Designing a nanobody against thioredoxin

The target was a thioredoxin from Actinomycetota, a member of a family of small proteins that reduce disulfide bonds.

Target sequence: MITLTTENFEEQVLKSDQPVLVDFWAEWCGPCRMVAPVLEQIEAERGLTIGKLNTDENPEIMAKYGVMGIPTLILFENGEPVKRVVGAKPKRLLESDLGLV

Starting nanobody sequence: EVQLVESGGGLVQPGGSLRLSCAASDYPVSTLNMGWYRQAPGKGREFVAAIYTTGLIGYADSVKGRFTISRDNSKNTVYLQMNSLRAEDTAVYYCAAARSSYDYGVYWGQGTQVTVSS

Backbone model:
Amino acid sequence: MITLTTENFEEQVLKSDQPVLVDFWAEWCGPCRMVAPVLEQIEAERGLTIGKLNTDENPEIMAKYGVMGIPTLILFENGEPVKRVVGAKPKRLLESDLGLV
Amino acid sequence: EVQLVESGGGLVQPGGSLRLSCAASDYPVSTLNMGWYRQAPGKGREFVAAIYTTGLIGYADSVKGRFTISRDNSKNTVYLQMNSLRAEDTAVYYCAAARSSYDYGVYWGQGTQVTVSS
Repeated sequence: MITLTTENFEEQVLKSDQPVLVDFWAEWCGPCRMVAPVLEQIEAERGLTIGKLNTDENPEIMAKYGVMGIPTLILFENGEPVKRVVGAKPKRLLESDLGLV
Repeated sequence: EVQLVESGGGLVQPGGSLRLSCAASDYPVSTLNMGWYRQAPGKGREFVAAIYTTGLIGYADSVKGRFTISRDNSKNTVYLQMNSLRAEDTAVYYCAAARSSYDYGVYWGQGTQVTVSS
């Protein structure tokens, strides 16, 4: 998974010619740690580009996309957010909610 | 549990203004990240504006410069001032809240209809 920051977000996410799933997380967020292995599995199985963005370190990106509860997953396509999932979920439901199945 | 009640929606002509209110219960709004989302017919729910416990404010590009989010702690209420309304702003507007240091979910209100039509 890519480590996303305010400095690289445009190049890595908005200018990407591939779909990018962004995981908004924070160190204090227990459920964020529970979703991480699910995302690693999805990345390995589907070749989906996945990045993670620490909301405490990058609050401006958090605010731009209206992230309030974490974990929040936003699927970007052609620089636009197209799917949003809030909360930790089992892999199957997460893939369904993101339109990957 | 955070309960949210939206009000202030209605019918308005293009170029007009409305102010939406979201009253929270059980938690002070000063301890909540709060915001507004909207859903037009046949579309998904779209981010509009958010105000965070830190004072940080975010707006969607489509509303920046026309809408203002604010918070009144004495009334435990968050507002969305909507100016220069356009037909494309027609939607159900939902208030949303999350507890900033503990929450991993979002609480939603029932929504208030805004219709911009001549």

The site on the target took in Trp28 to Pro31, helix residues from Pro59 to Tyr65, the loop from Gly66 to Ile70, and Arg84, Val86 and Gly87. Numbering runs sequentially along each chain and follows no antibody scheme. Plausible as they may seem, all the structures and binding effects here were computed, not measured.

At the start, the binder's Asn33, Tyr37 and Ala98 gathered around the target's Met68. Its framework and CDR2 covered the neighbouring helix, with Asp61 forming a salt bridge to the target's Lys64, while CDR3 reached the target's Pro31 and Val86. Each step modified the best design so far and was compared with it.

Step 1. With A50V/A96F, predicted binding was much weaker. The binder's Ala50, in CDR2, had made no lasting contact, and its Ala96, in CDR3, had only grazed the target's Met68. The variant could not be placed reliably on the target. Both replacements added bulk, so crowding was a possible cause, and neither was kept.

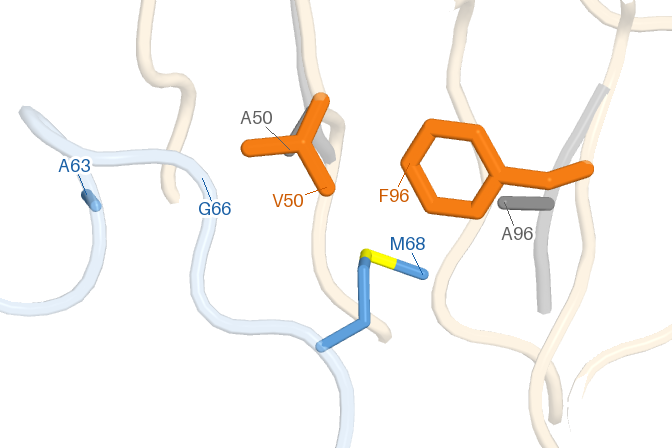
A50V/A96F near the target's Ala63, Gly66 and Met68, with old side chains gray, new ones orange and target residues blue. Dashes in these pictures mark polar contacts in a single prediction; the text counts only contacts that most of the models share.

Step 2. N33S left computed binding essentially unchanged. In CDR1, the smaller serine rested against the target's Met68 as the asparagine had, which suggested that the amide was dispensable. With nothing gained, Asn33 stayed.

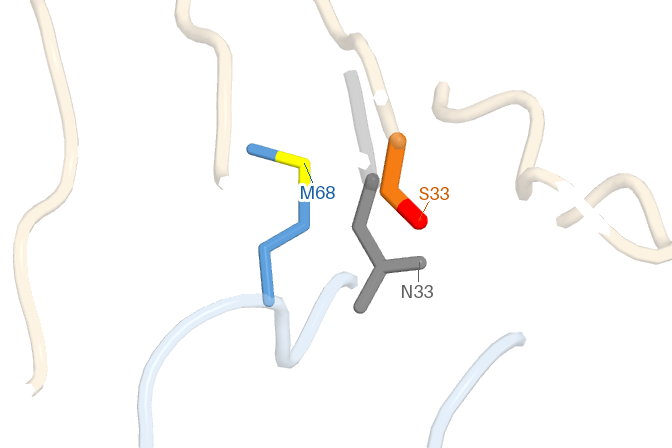
N33S beside the target's Met68.

Step 3. The G58L/Y59E variant was expected to be a much weaker binder and was dropped. These CDR2 residues had only brushed the target's Ala63 and Lys64, respectively, yet no dependable complex emerged once they changed. Glycine fits where a side chain cannot, so leucine may have lacked room, though the glutamate could also have been responsible.

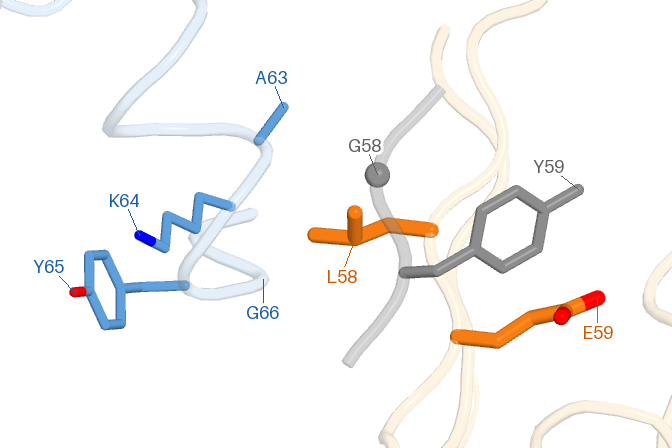
G58L/Y59E alongside the target's Ala63, Lys64, Tyr65 and Gly66.

Step 4. Computed binding went down with L56M/S101E. Methionine in CDR2 kept the leucine's contacts with the target's Pro59 and Ala63, and position 101 in CDR3 remained at the fringe of the target's Trp28. The binder's Asn33 even gained a hydrogen bond to the backbone of the target's Met68. The contacts did not explain the decline, and the pair was discarded.

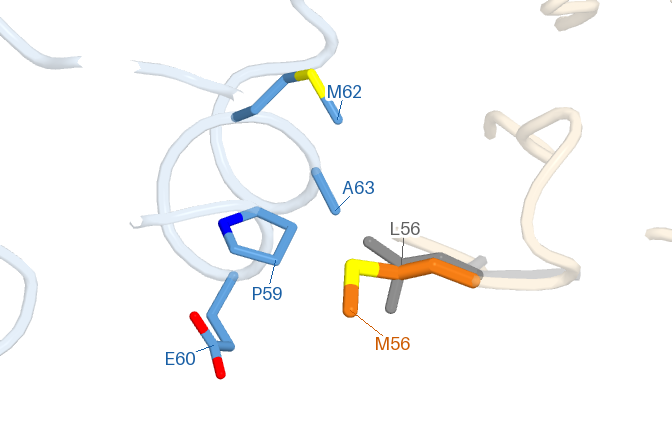
L56M with the target's Pro59, Glu60, Met62 and Ala63.

Step 5. Y102R/V106H, both in CDR3, made little difference to predicted binding. Arginine, like tyrosine, scarcely met the target's Trp28. Histidine kept the valine's contact with the target's Val86 and added Met68, which also gained contact with the binder's Ala50 and a backbone hydrogen bond from its Asn33. The extra contacts brought no net benefit, so the starting design stood.

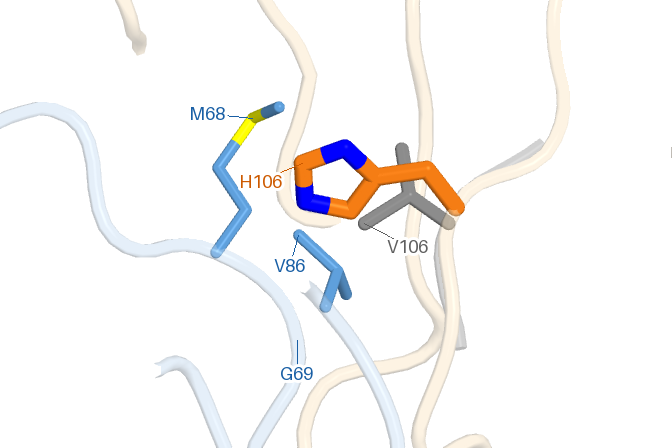
V106H with the target's Met68, Gly69 and Val86.

Step 6. Predicted binding was far weaker after Y52N/Y104A, and the variant had no trustworthy placement. The binder's Tyr52, in CDR2, had hydrogen-bonded to the backbone of the target's Met62 and Val67 and lain against both, as well as Ala63 and Met68. Its Tyr104, in CDR3, had covered the target's Pro31. Removing two rings at once probably cost too much contact surface, and both tyrosines were retained.

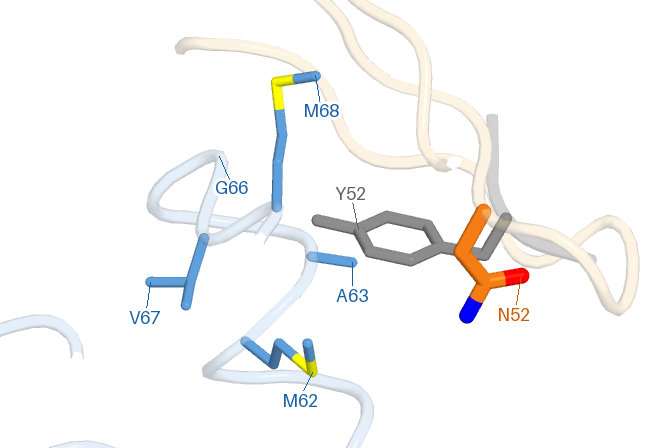
Y52N with the target's Met62, Ala63, Val67 and Met68.

Step 7. Y59N/A98M gave a design expected to be a weaker binder. Asn59 only skimmed the target's Ala63 and Lys64, while Met98, in CDR3, extended the alanine's contact with the target's Met68 to Gly69. The binder's Tyr104 also reached the target's Ile70, and its Asn33 bonded to the backbone of the target's Met68. These gains left the decline unexplained, and neither replacement was adopted.

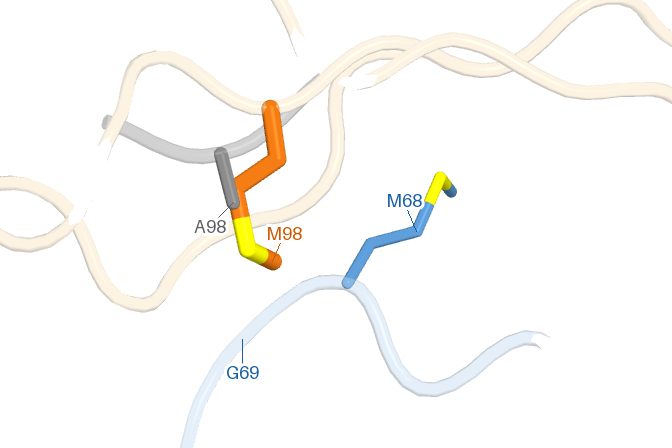
A98M against the target's Met68 and Gly69.

Step 8. With T31S/V106E, predicted binding was stronger. Position 31, in CDR1, made no steady contact before or after. Glu106 still lay against the target's Val86, as valine had, and added a salt bridge to the target's Arg84, although the binder's Tyr52 lost touch with Met68 on the target. The charge pair was the likelier explanation, but it was not tested alone. Both replacements entered the best design so far.

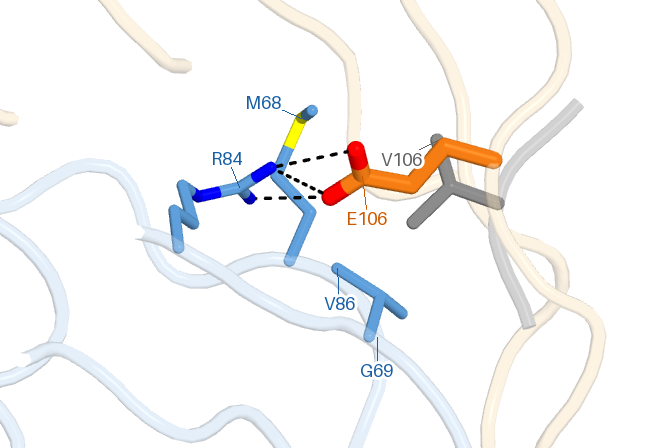
V106E with the target's Met68, Gly69, Arg84 and Val86.

Step 9. Computed binding went up greatly with the single replacement D103P, which was carried forward. In CDR3, aspartate had hardly reached the target's Ile70. Proline nestled against Trp28 and Ile70 on the target and formed a backbone-to-backbone hydrogen bond with Ile70. The binder's Tyr104 now also met the target's Trp28 and Cys29, and its Glu106 bonded to the backbone of the target's Gly69. A rigid, nonpolar ring probably suited this hydrophobic patch better than a charge, and may have shaped the loop so that its neighbours fitted too.

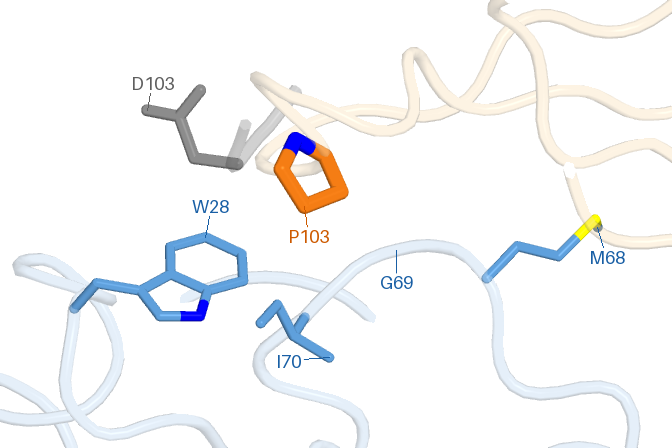
D103P with the target's Trp28, Gly69 and Ile70, the old binder superimposed on the new pose.

Step 10. Y104F/E106D made predicted binding much weaker. Phe104 kept the target's Pro31 but lost Trp28 and Cys29. Asp106, one carbon shorter than glutamate, lost the salt bridge to the target's Arg84 and the hydrogen bond to Gly69, and only grazed Gly69 and Val86. New contacts from the binder's Asn33 and Tyr37 to the target's Met68 did not compensate. Reach seemed to matter even where ring and charge were conserved, and both replacements were rejected.

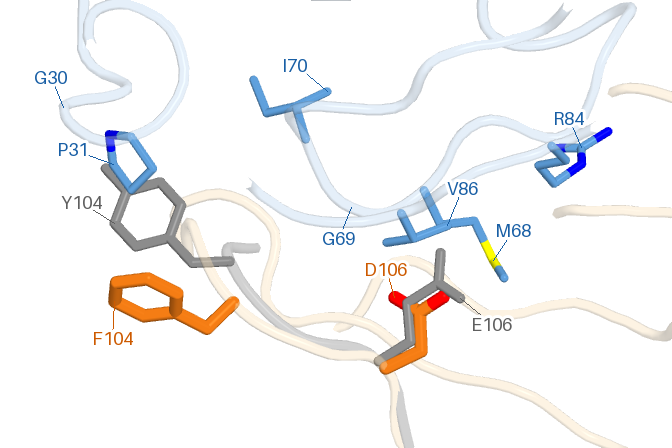
Y104F/E106D with the target's Pro31, Gly69, Ile70, Arg84 and Val86.

Step 11. The Y52L/L56Q design was expected to be a far weaker binder, and how it would sit on the target was uncertain. Leucine could not make Tyr52's hydrogen bonds to the target's Met62 and Val67, and glutamine put a polar group where Leu56 had covered the target's Pro59 and Ala63. Either might have loosened CDR2, and neither was kept.

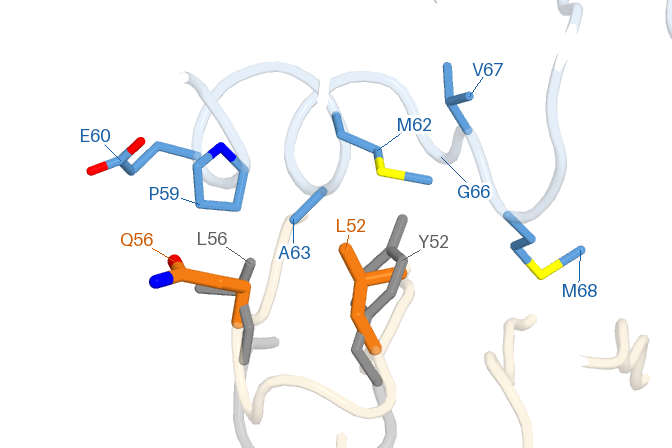
Y52L/L56Q with the target's Pro59, Met62, Ala63 and Val67.

Step 12. Computed binding went down sharply with L56Y/A98M, which was set aside. The binder's Leu56 had rested on the target's Pro59 and Ala63, and its Ala98 on Met68, but the larger residues yielded no convincing complex. Met98 had now featured in two variants with weaker predicted binding, which hinted that a small residue suited that spot, though it was never tried alone.

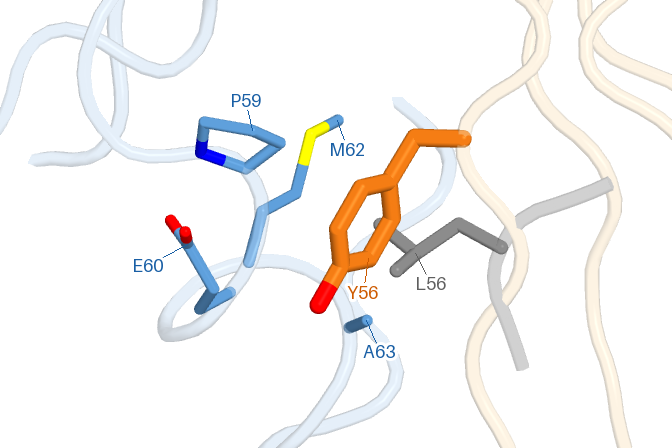
L56Y with the target's Pro59, Glu60, Met62 and Ala63.

Step 13. Y59R/Y104W was expected to be a stronger binder. Arg59, like the tyrosine before it, stayed at the margin of the target's Ala63 and Lys64. Trp104 kept the contacts with the target's Trp28, Cys29 and Pro31 and added Ile70. Its broader ring plausibly covered more of this nonpolar surface, although a contribution from arginine could not be excluded. This variant became the best design so far.

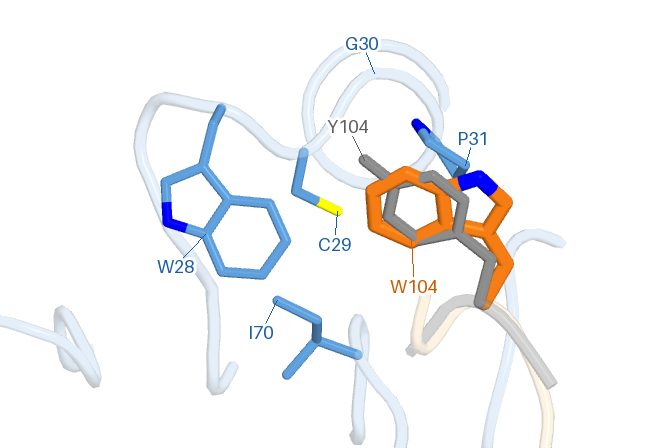
Y104W with the target's Trp28, Cys29, Pro31 and Ile70.

Step 14. After G35I/G58W, predicted binding was much weaker, with no reliable binding position. The binder's Gly35, in CDR1, had lightly touched the target's Met68, and its Gly58 had done the same with Ala63. Large side chains may have clashed with the target or disturbed the nanobody itself, so both glycines remained.

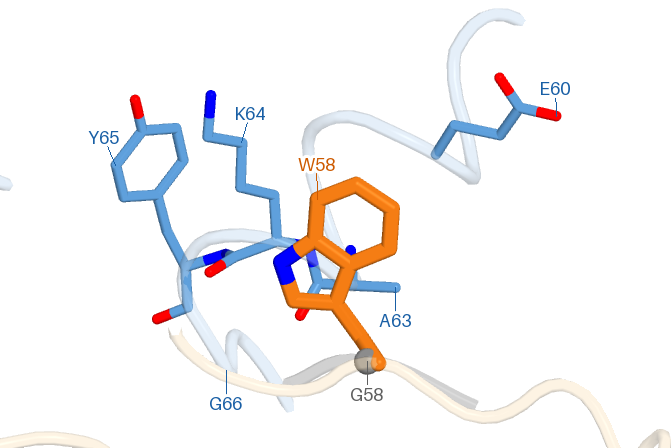
G58W near the target's Ala63, Lys64 and Tyr65, with the variant superimposed on the earlier design's pose.

Step 15. Y52Q/R59E sent computed binding steeply down and was not kept. Gln52 still touched the target's Met62 and Ala63 but lost Val67 and both backbone hydrogen bonds. Glu59 only brushed the target's Lys64, forming no salt bridge. The binder's Phe47, Leu56 and Trp104 lost the target's Lys64, Ala63 and Ile70, respectively, while its Tyr37 gained Met68. Such scattered losses suggested that the whole binder had shifted, perhaps for want of the tyrosine.

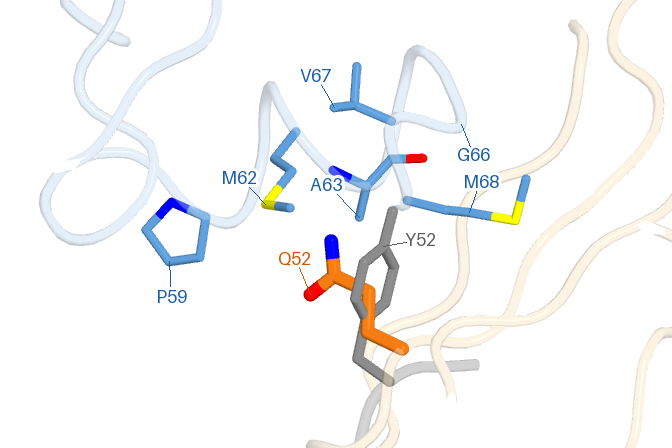
Y52Q with the target's Met62, Ala63 and Val67.

Step 16. With Y52F/G58F, predicted binding was again far weaker, and the complex could not be modelled with confidence. Phenylalanine preserved the ring at position 52 but lacked the hydroxyl that had bonded to the target's Met62 and Val67. Position 58 once more gained bulk near the target's Ala63. The two effects could not be separated, and the pair was dropped.

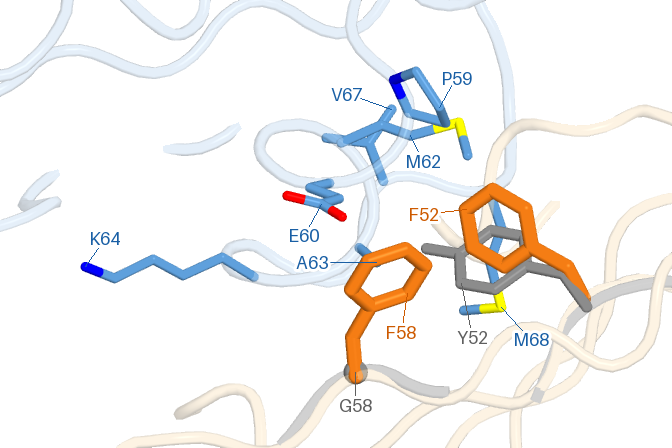
Y52F/G58F near the target's Met62, Ala63 and Val67, with the variant superimposed on the earlier design's pose.

The best design overall came from step 13 and carried T31S/Y59R/D103P/Y104W/V106E. It had a confidently modelled interface and was expected to be a much stronger binder than the starting nanobody.

Final nanobody sequence: EVQLVESGGGLVQPGGSLRLSCAASDYPVSSLNMGWYRQAPGKGREFVAAIYTTGLIGRADSVKGRFTISRDNSKNTVYLQMNSLRAEDTAVYYCAAARSSYPWGEYWGQGTQVTVSS

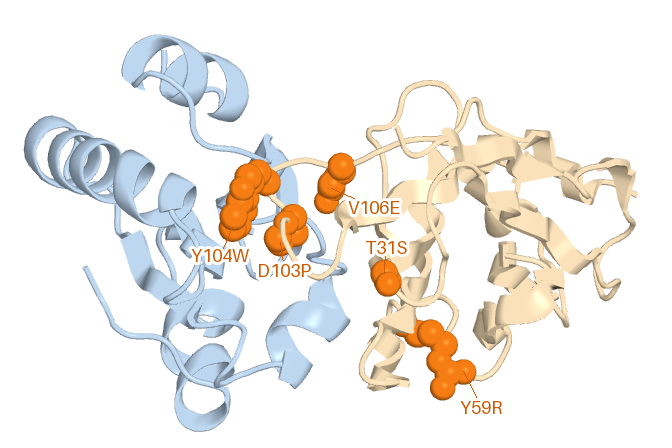
The whole final complex, with the target pale blue, the binder pale orange and side chains that differ from the start as orange spheres.

So what did this target want? In CDR3, the predictions favored proline at 103 against the target's Trp28 and Ile70, the one gain traced to a single replacement. They also favored a broad aromatic ring at 104 over the target's Trp28, Cys29, Pro31 and Ile70, and an acidic side chain at 106 long enough to reach its Arg84 and Gly69.

Elsewhere, they favored keeping the binder's Tyr52, with both ring and hydroxyl, against the target's Met62 and Val67, and its nonpolar Leu56 over Pro59 and Ala63. Small residues at binder positions 33 and 98 flanked the target's Met68. In the framework, Phe47 covered the target's Lys64 to Gly66, and Tyr37 hydrogen-bonded to its Gly66 and Arg84, though neither was varied.

The predictions argued against replacing Tyr52, shortening the side chains at 104 and 106, and adding bulk at 35, 50, 58, 96 or 98, although each of these warnings came from paired replacements. Extra contact with the target's Met68 repeatedly came without any gain in computed binding.